Biochemist: A lone tyrosine sits among the mostly greasy side chains of this site on a bacterial 4-carboxymuconolactone decarboxylase. Our binder is a nanobody, and both chains are numbered sequentially.

The target: MTEGEAMSDSNRRARGAAMLQKVYAGIVPVPPEGKSAFADLMLEQLFAEVWTREALSVRDRRLLTMGVIAALGETNTWGIQVRAALANGELTAEQAREALIHLAQYAGYPRASGLLPVTEEAIAAANDAKS

The starting nanobody: QVQLQESGGGLVQAGGSLRLSCAASGSFFFILGAGWYRQAPGKQRELVAHSSNFRSPKYADSVKGRFTISRDNAKNTVYLQMNSLKPEDTAVYYCNALVLLGLISSENYWGQGTQVTVSS

This is the structural model for those sequences.
Amino acid sequence: MTEGEAMSDSNRRARGAAMLQKVYAGIVPVPPEGKSAFADLMLEQLFAEVWTREALSVRDRRLLTMGVIAALGETNTWGIQVRAALANGELTAEQAREALIHLAQYAGYPRASGLLPVTEEAIAAANDAKS
Amino acid sequence: QVQLQESGGGLVQAGGSLRLSCAASGSFFFILGAGWYRQAPGKQRELVAHSSNFRSPKYADSVKGRFTISRDNAKNTVYLQMNSLKPEDTAVYYCNALVLLGLISSENYWGQGTQVTVSS
Repeated sequence: MTEGEAMSDSNRRARGAAMLQKVYAGIVPVPPEGKSAFADLMLEQLFAEVWTREALSVRDRRLLTMGVIAALGETNTWGIQVRAALANGELTAEQAREALIHLAQYAGYPRASGLLPVTEEAIAAANDAKS
Repeated sequence: QVQLQESGGGLVQAGGSLRLSCAASGSFFFILGAGWYRQAPGKQRELVAHSSNFRSPKYADSVKGRFTISRDNAKNTVYLQMNSLKPEDTAVYYCNALVLLGLISSENYWGQGTQVTVSS
């Protein structure tokens, strides 16, 4: 890797890291550079080049991502998204509950039902972090 | 693909202290939460302490005020500081970590355990 490429990659990675911190409201820390190529590419591409695109807001992109998470039944990452959305002021607690109600119609109640207690837990955890 | 390695166990006199460490290695993005569990011979495994990025730490009633869980995210390491140890704290201590493998997938991993023996 030339020095110019390393500088360009570092600038892109820095933009990706800033976007990751914004998207996750600091819940997921920035991975150290050079320890995981997967993480470096994720920051340089997904966060630096996709999440930053203006055609959809961060909030809209989060809602799309939450739809994928709900469809896959990934309860822990659902809780992370709800907490980040609350911390960033993207969603109210009522709107987070509404997102689950909506997605249960498409993902199915058995899969979505595991998300209900996690949603309430994330709301409570977000309130604790504010106090 | 992810491995948890406990260390810091051993033999200690009642009233003494130990610090357990749990180091995560392998292919993963981040540790979302971690806990320490213990199992004495003939007993079921029980939660001792749990910490996550989105709520205050939780402790078993029997260890509150004596044990403290903490994390060093840069080292992917979780600690359990154990003070004022009692013979009833004798057990194998296991680390459990909820690990984010990518942006969507997470999974729980267990360590192999470290023996803590508290003599009277």

How do they meet?

Structural biologist: The binder's CDR1 lies on the target loop from Ile27 to Pro31, CDR2 reaches target Arg83, and CDR3 sits against helices near that tyrosine, Tyr24. Every structure and outcome here is a model's prediction, plausible but unmeasured.

Biochemist: The first step makes L98Q and L103W in CDR3. Leu98 rests on target Asn76, and Leu103 on target Met42, Leu46 and Phe47. What happens?

Structural biologist: By the model, the variant is less likely to bind, and it has no reliable pose. Tryptophan may be too bulky there, though the glutamine could share the blame.

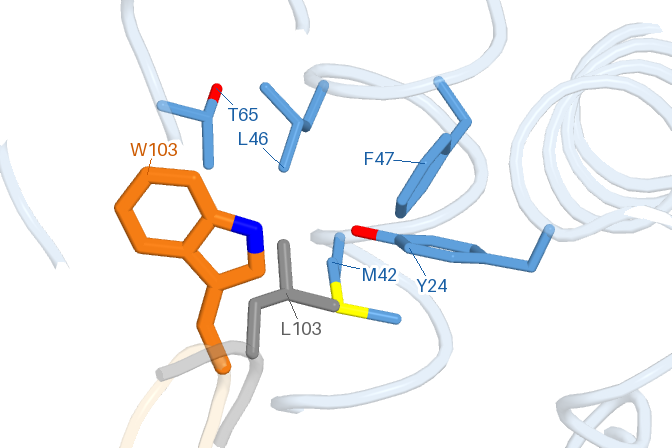
L103W near target Tyr24, Met42, Leu46 and Phe47, with the old side chain gray, the new one orange and target residues blue. Only one of the repeated predictions is pictured each time, with dashes for its possible hydrogen bonds; the text follows the consensus of the predictions, so the two can differ.

Biochemist: What about L103R alone, replacing that same leucine?

Structural biologist: Binding is predicted to be less likely, again without a dependable pose. A long, positively charged side chain probably fits poorly among those nonpolar target residues.

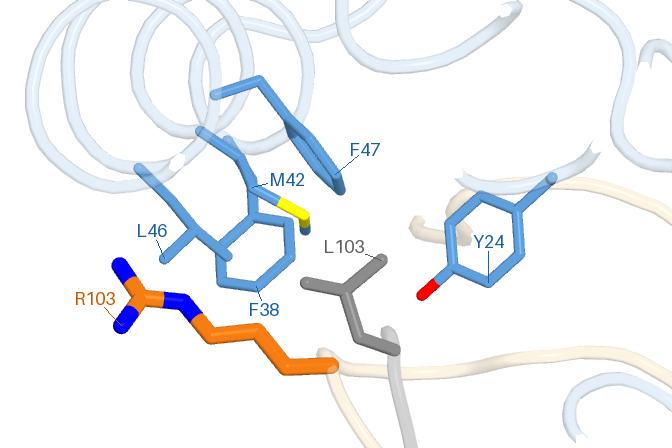
L103R beside target Tyr24, Met42, Leu46 and Phe47.

Biochemist: Next come F30L, G102Y and S106R. Phe30 covers target Val28 and Pro29, Gly102 grazes target Phe38, and Ser106 hydrogen-bonds to target Asn76.

Structural biologist: The model finds this far less likely to bind and cannot place it with confidence. Two small CDR3 residues become large, so crowding is plausible, but no mutation is isolated.

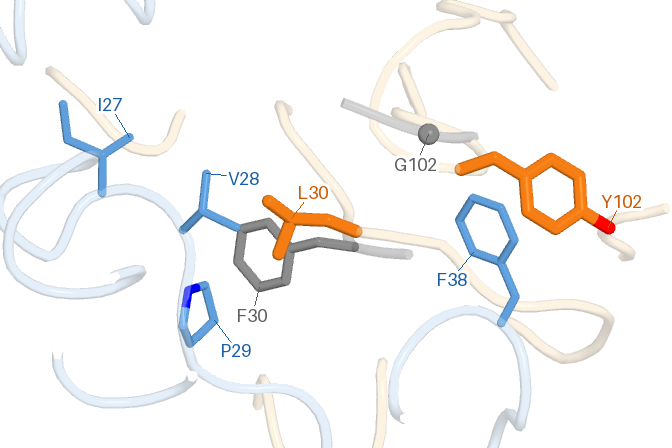
F30L and G102Y laid onto the earlier pose, near target Val28, Pro29 and Phe38.

Biochemist: And R55L, I104T and S106N? Arg55 brushes target Arg83, and Ser106 has its bond to target Asn76. Ile104 contacts target Ile69 and Glu74, with a backbone hydrogen bond to target Thr77.

Structural biologist: Far less likely to bind, by the model, with no trustworthy pose. Threonine offers less nonpolar surface than isoleucine, which may matter, though the other mutations could too.

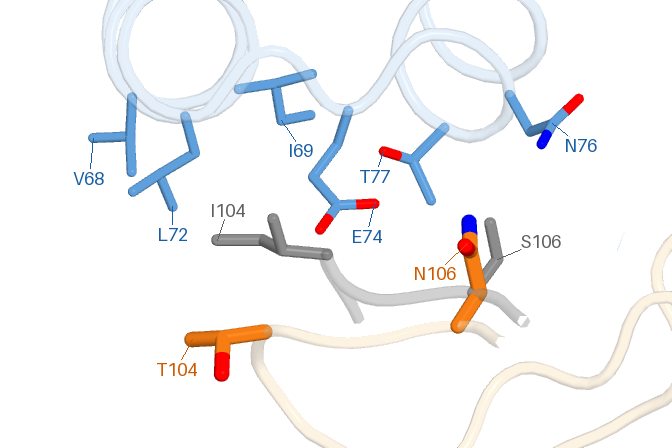
I104T and S106N laid onto the earlier pose, near target Ile69, Glu74, Asn76 and Thr77.

Biochemist: Suppose those same two CDR3 residues, Ile104 and Ser106, change through I104H and S106H.

Structural biologist: That comes out less likely to bind in the model, and its placement is uncertain. Polar rings may be awkward substitutes for a branched hydrocarbon and a small hydroxyl.

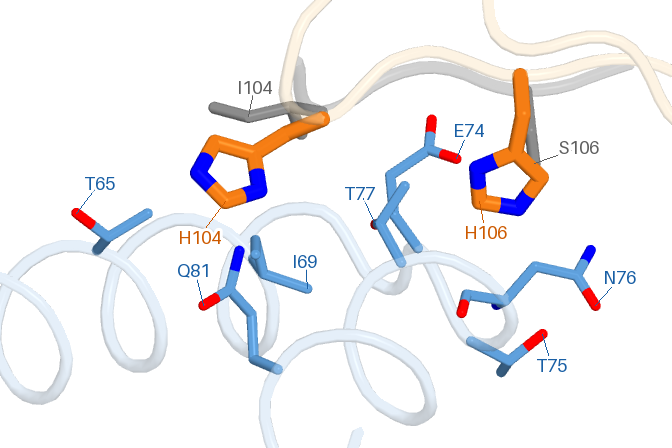
I104H and S106H laid onto the earlier pose, near target Ile69, Glu74, Asn76 and Thr77.

Biochemist: In CDR1, take F29Y and L32K. Phe29 nestles among target Leu20, Val28, Pro31 and Met42, while Leu32 leans on target Ile80.

Structural biologist: Predicted binding becomes less likely, and no convincing pose emerges. Both mutations bring polar groups into greasy contacts, where shedding water is probably costly. The starting nanobody remains the best design so far.

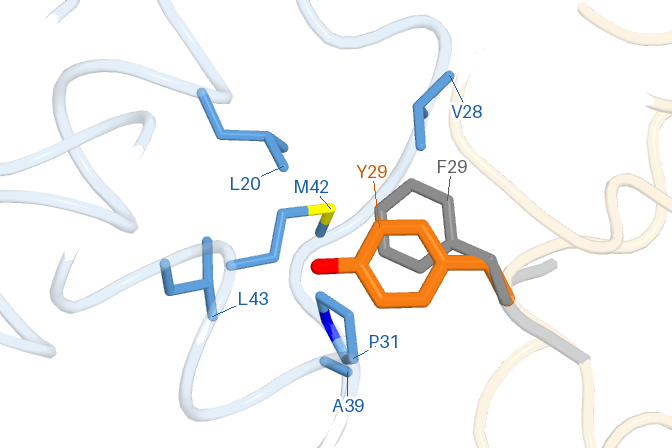
F29Y laid onto the earlier pose, among target Leu20, Val28, Pro31 and Met42.

Biochemist: What does L103D do to the leucine lying on target Met42, Leu46 and Phe47?

Structural biologist: It makes the nanobody more likely to bind, by the model, and is carried forward. Asp103 hydrogen-bonds to target Tyr24 and lies against it, keeping Met42 and Phe47. Binder Phe29 gains target Ala39, although binder Ser106 loses its bond to target Asn76. A short acceptor seems to suit the tyrosine hydroxyl in a space where tryptophan and arginine may be too large.

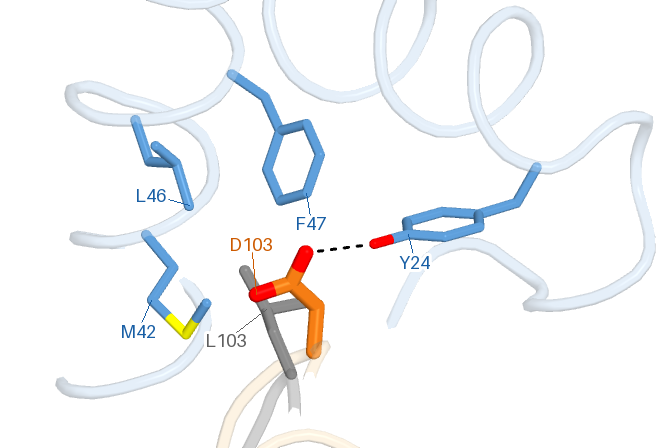
L103D among target Tyr24, Met42, Leu46 and Phe47.

Biochemist: On that background, consider F30V and F54M. Phe30 now touches target Pro29, and Phe54, in CDR2, touches target Ile27, Ile80 and Arg83.

Structural biologist: The pair is predicted to be more likely to bind, and both stay. Val30 meets target Pro29 and Pro31, while Met54 lies on target Arg83 and hydrogen-bonds to it through the backbone. Binder Phe29 adds target Leu43, and Ser106 recovers its bond. Slimmer side chains may let the loops settle closer, but this step cannot divide the credit.

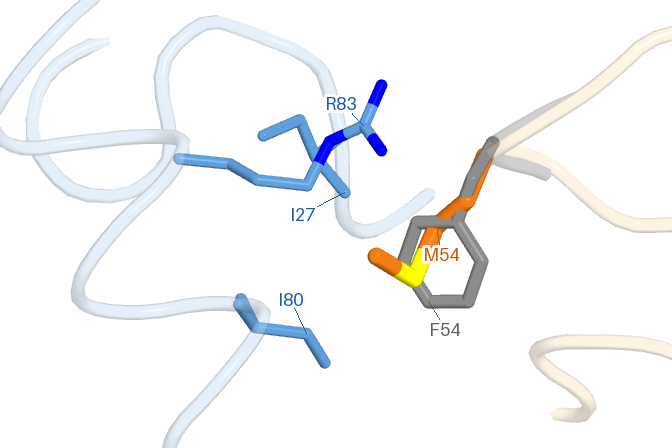
F54M beside target Ile27, Ile80 and Arg83.

Biochemist: Then F29I and N53T. Phe29 contacts target Leu20, Pro31, Ala39, Met42 and Leu43, and Asn53 sits against target Pro29.

Structural biologist: By the model, binding is less likely than for the best design so far. Ile29 picks up target Phe38 but loses Leu20 and Leu43, while Thr53 gains a hydrogen bond to the backbone of target Ile27. I suspect isoleucine cannot fill the pocket as the ring does, though it isn't tested alone.

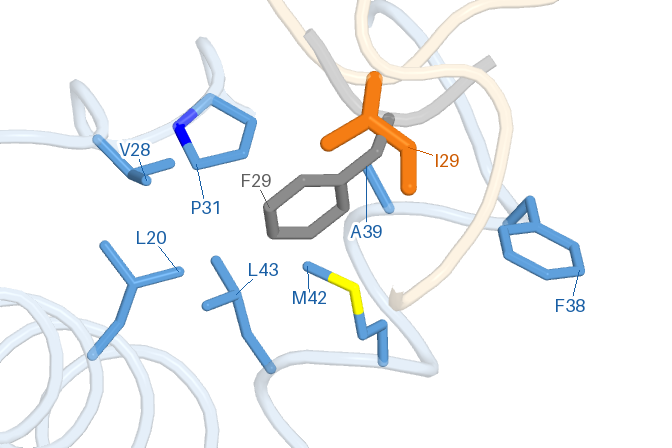
F29I among target Leu20, Pro31, Phe38, Ala39, Met42 and Leu43.

Biochemist: How about V30D, L98G and I104L? Val30 lies on target Pro29 and Pro31, Leu98 on target Asn76, and Ile104 on target Ile69, with its backbone bond to Thr77.

Structural biologist: The model rates that far less likely to bind and finds no firm pose. A charge against prolines or a glycine loosening CDR3 could each be responsible, and the leucine's part is unclear.

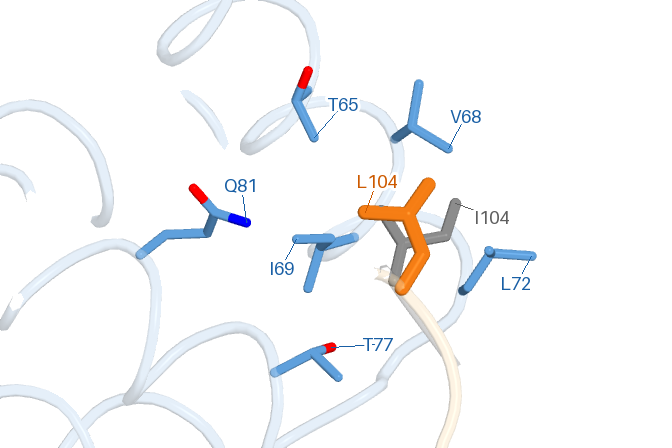
I104L near target Val68, Ile69 and Thr77.

Biochemist: Now N53V, S105V and E107R. Asn53 rests on target Pro29, Ser105 skims target Glu74 and Thr77, and Glu107 has no consistent partner.

Structural biologist: This is more likely to bind, by the model, and becomes the best design so far. Val53 contacts target Ile27 and Ile80, Val105 lies against target Glu74, and Arg107 forms a salt bridge with that glutamate. Binder Arg55 also pairs with target Glu121. Matching nonpolar surfaces and turning a like charge into an opposite one both make sense, but the gain belongs to the trio.

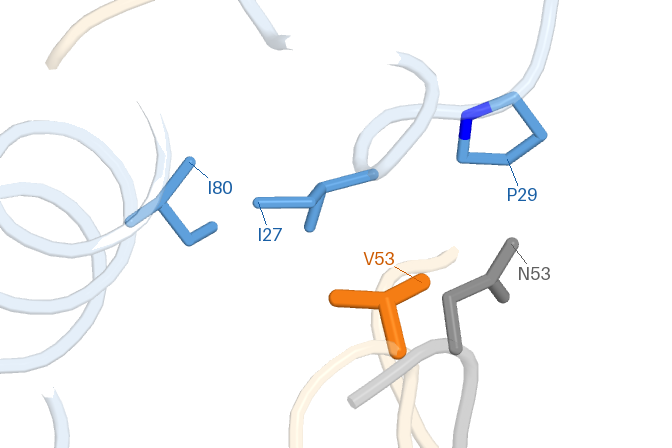
N53V beside target Ile27, Pro29 and Ile80.

Biochemist: What about S106A? Ser106 now makes a backbone hydrogen bond to target Glu74.

Structural biologist: The predicted chance of binding is about the same, so serine stays. Alanine keeps that bond, which needs no side chain, suggesting the hydroxyl is dispensable here.

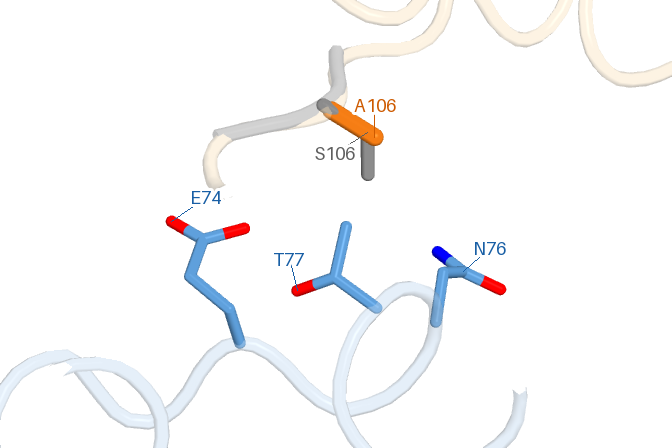
S106A near target Glu74, Asn76 and Thr77.

Biochemist: Take L32M, I104L and S106P. Leu32 touches target Ile80, Ile104 sits among target Thr65, Val68 and Ile69, and Ser106 has that backbone bond.

Structural biologist: Binding becomes far less likely in the model, with no credible pose. Proline lacks an amide hydrogen and restricts the backbone, so it may disrupt the link to target Glu74. That is an inference from three simultaneous mutations.

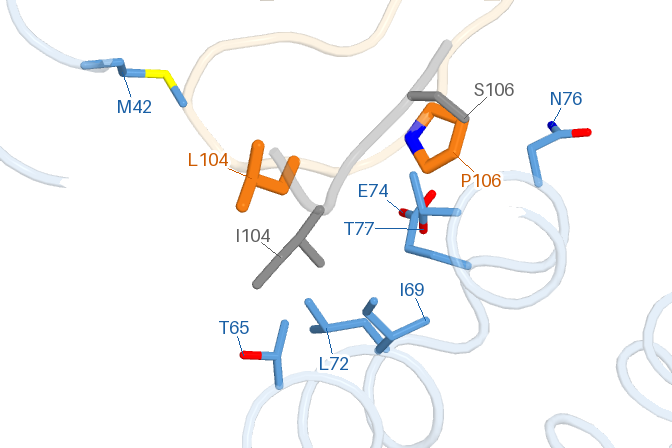
I104L and S106P laid onto the earlier pose, near target Thr65, Ile69, Glu74 and Thr77.

Biochemist: And S56P, P57T and S106A? Ser56 and Pro57 in CDR2 have no lasting target contact, while Ser106 bonds to target Glu74.

Structural biologist: About as likely to bind, by the model, and none is kept. Pro56 and Thr57 also stay clear of the target, and Ala106 preserves the backbone bond, which probably explains the indifference.

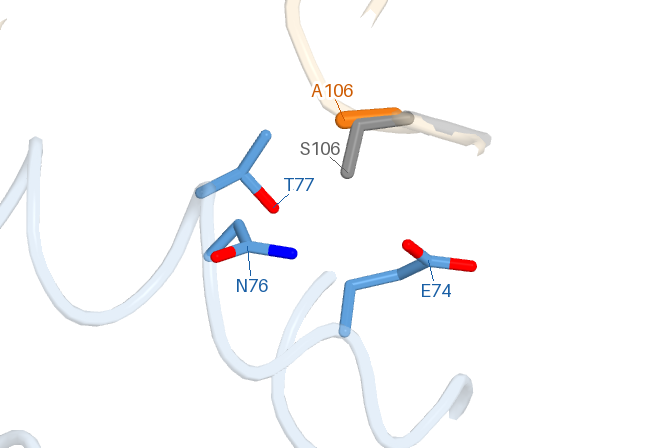
S106A beside target Glu74, Asn76 and Thr77.

Biochemist: Next are R55K and I104L. Arg55 pairs with target Glu121, and Ile104 contacts target Thr65, Val68 and Ile69, with its backbone bonded to Thr77.

Structural biologist: The model sees no real change in the likelihood of binding, so neither is adopted. Lys55 loses the salt bridge, which therefore seems optional. Leu104 keeps target Val68, Ile69 and the Thr77 bond. This suggests that the earlier drops involving I104L owe more to its companion mutations.

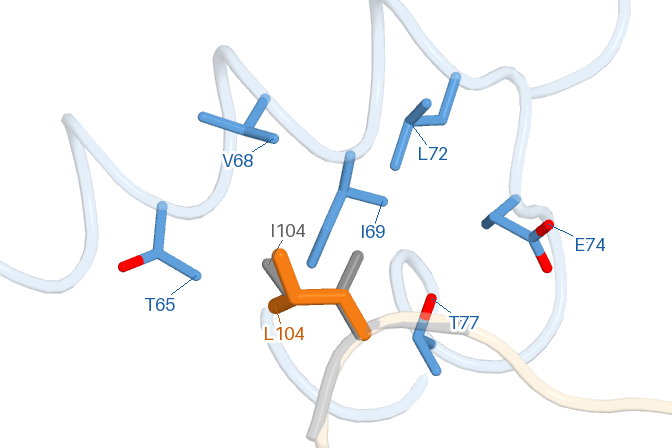
I104L among target Thr65, Val68, Ile69 and Thr77.

Biochemist: What of L101R, where the CDR3 leucine only grazes target Phe38?

Structural biologist: Predicted binding is essentially unchanged, and leucine stays. Arginine makes the same glancing contact, so this position probably faces mostly solvent.

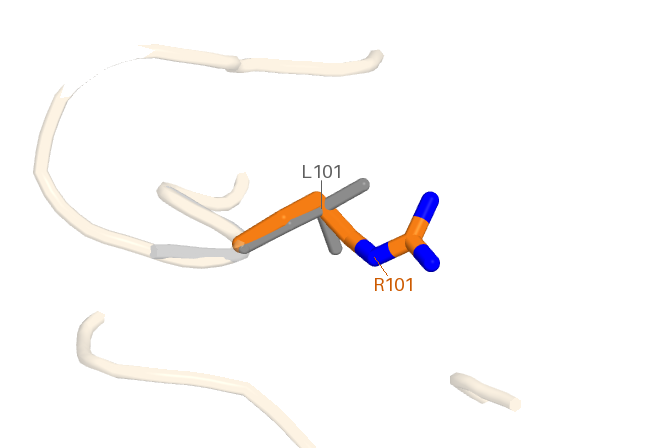
L101R, with no target residue close enough to be drawn.

Biochemist: Consider L100W, D103E and V105L. Leu100 brushes target Val28 and Thr77, Asp103 bonds to target Tyr24 and touches Met42 and Phe47, and Val105 lies on target Glu74.

Structural biologist: That is far less likely to bind, by the model. Glu103 keeps the tyrosine bond but trades target Met42 and Phe47 for Leu46, and Leu105 stays on target Glu74. Trp100 reaches target Leu20, Val28 and Met42, while binder Phe29 loses target Leu20, Pro31 and Ala39. The tryptophan may be pushing Phe29 out of its pocket, though the longer acid could also contribute.

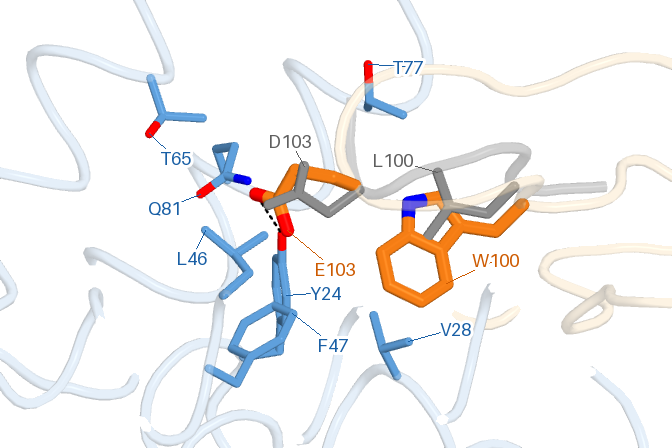
D103E and L100W near target Tyr24, Val28, Leu46 and Phe47.

Biochemist: And V30F, putting the original residue back where valine touches target Pro29 and Pro31?

Structural biologist: The model makes it less likely to bind. The ring touches both prolines, but the binder's framework residues Asn73 and Asn76 lose target Pro29 and Pro32, respectively. Its bulk may hold the nanobody away from that loop. This single mutation supports valine's share in the earlier gain.

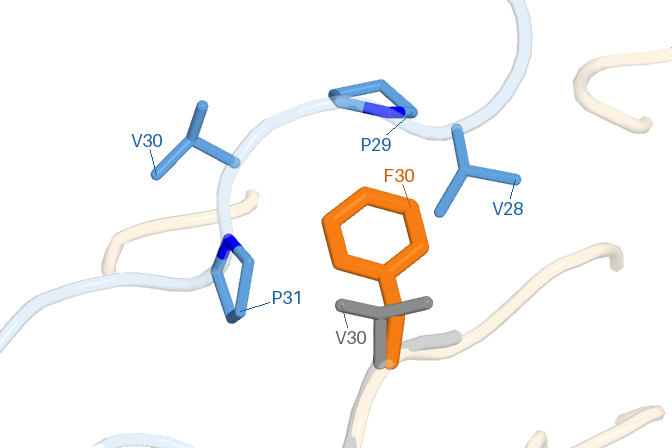
V30F against target Val28, Pro29, Val30 and Pro31.

Biochemist: Which design comes out best overall?

Structural biologist: The one carrying F30V, N53V, F54M, L103D, S105V and E107R. By the model, it is far more likely to bind than the start, and its predicted interface is confident.

Its sequence: QVQLQESGGGLVQAGGSLRLSCAASGSFFVILGAGWYRQAPGKQRELVAHSSVMRSPKYADSVKGRFTISRDNAKNTVYLQMNSLKPEDTAVYYCNALVLLGDIVSRNYWGQGTQVTVSS

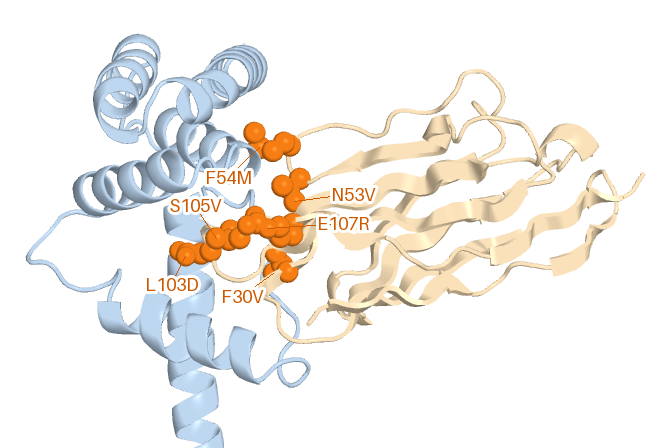
The whole final complex, with the target pale blue, the binder pale orange and side chains that differ from the start as orange spheres.

Biochemist: So what does this target want from a binder?

Structural biologist: The predictions favor nonpolar contacts with a few well-placed polar ones. In CDR1, they favor phenylalanine at 29 for the pocket around target Leu20, Met42 and Leu43, compact valine at 30 against the target's prolines, and leucine at 32 on target Ile80. In CDR2, Val53 and Met54 cover the patch around target Ile27, Ile80 and Arg83, though each arrives with other mutations.

In CDR3, they favor keeping Leu98 on target Asn76, a short acid at 103 for target Tyr24, and isoleucine or leucine at 104 against target Val68 and Ile69. Target Glu74 is met by Val105, the backbone of a small residue at 106, and positively charged Arg107. Binder positions 55 to 57 and 101 look tolerant.

The clearest things to avoid are arginine at 103 and phenylalanine at 30. On the weaker evidence of combined mutations, the predictions also disfavor tryptophan at 100 or 103, polar side chains at 29, 32 or 104, and proline or bulk at 106.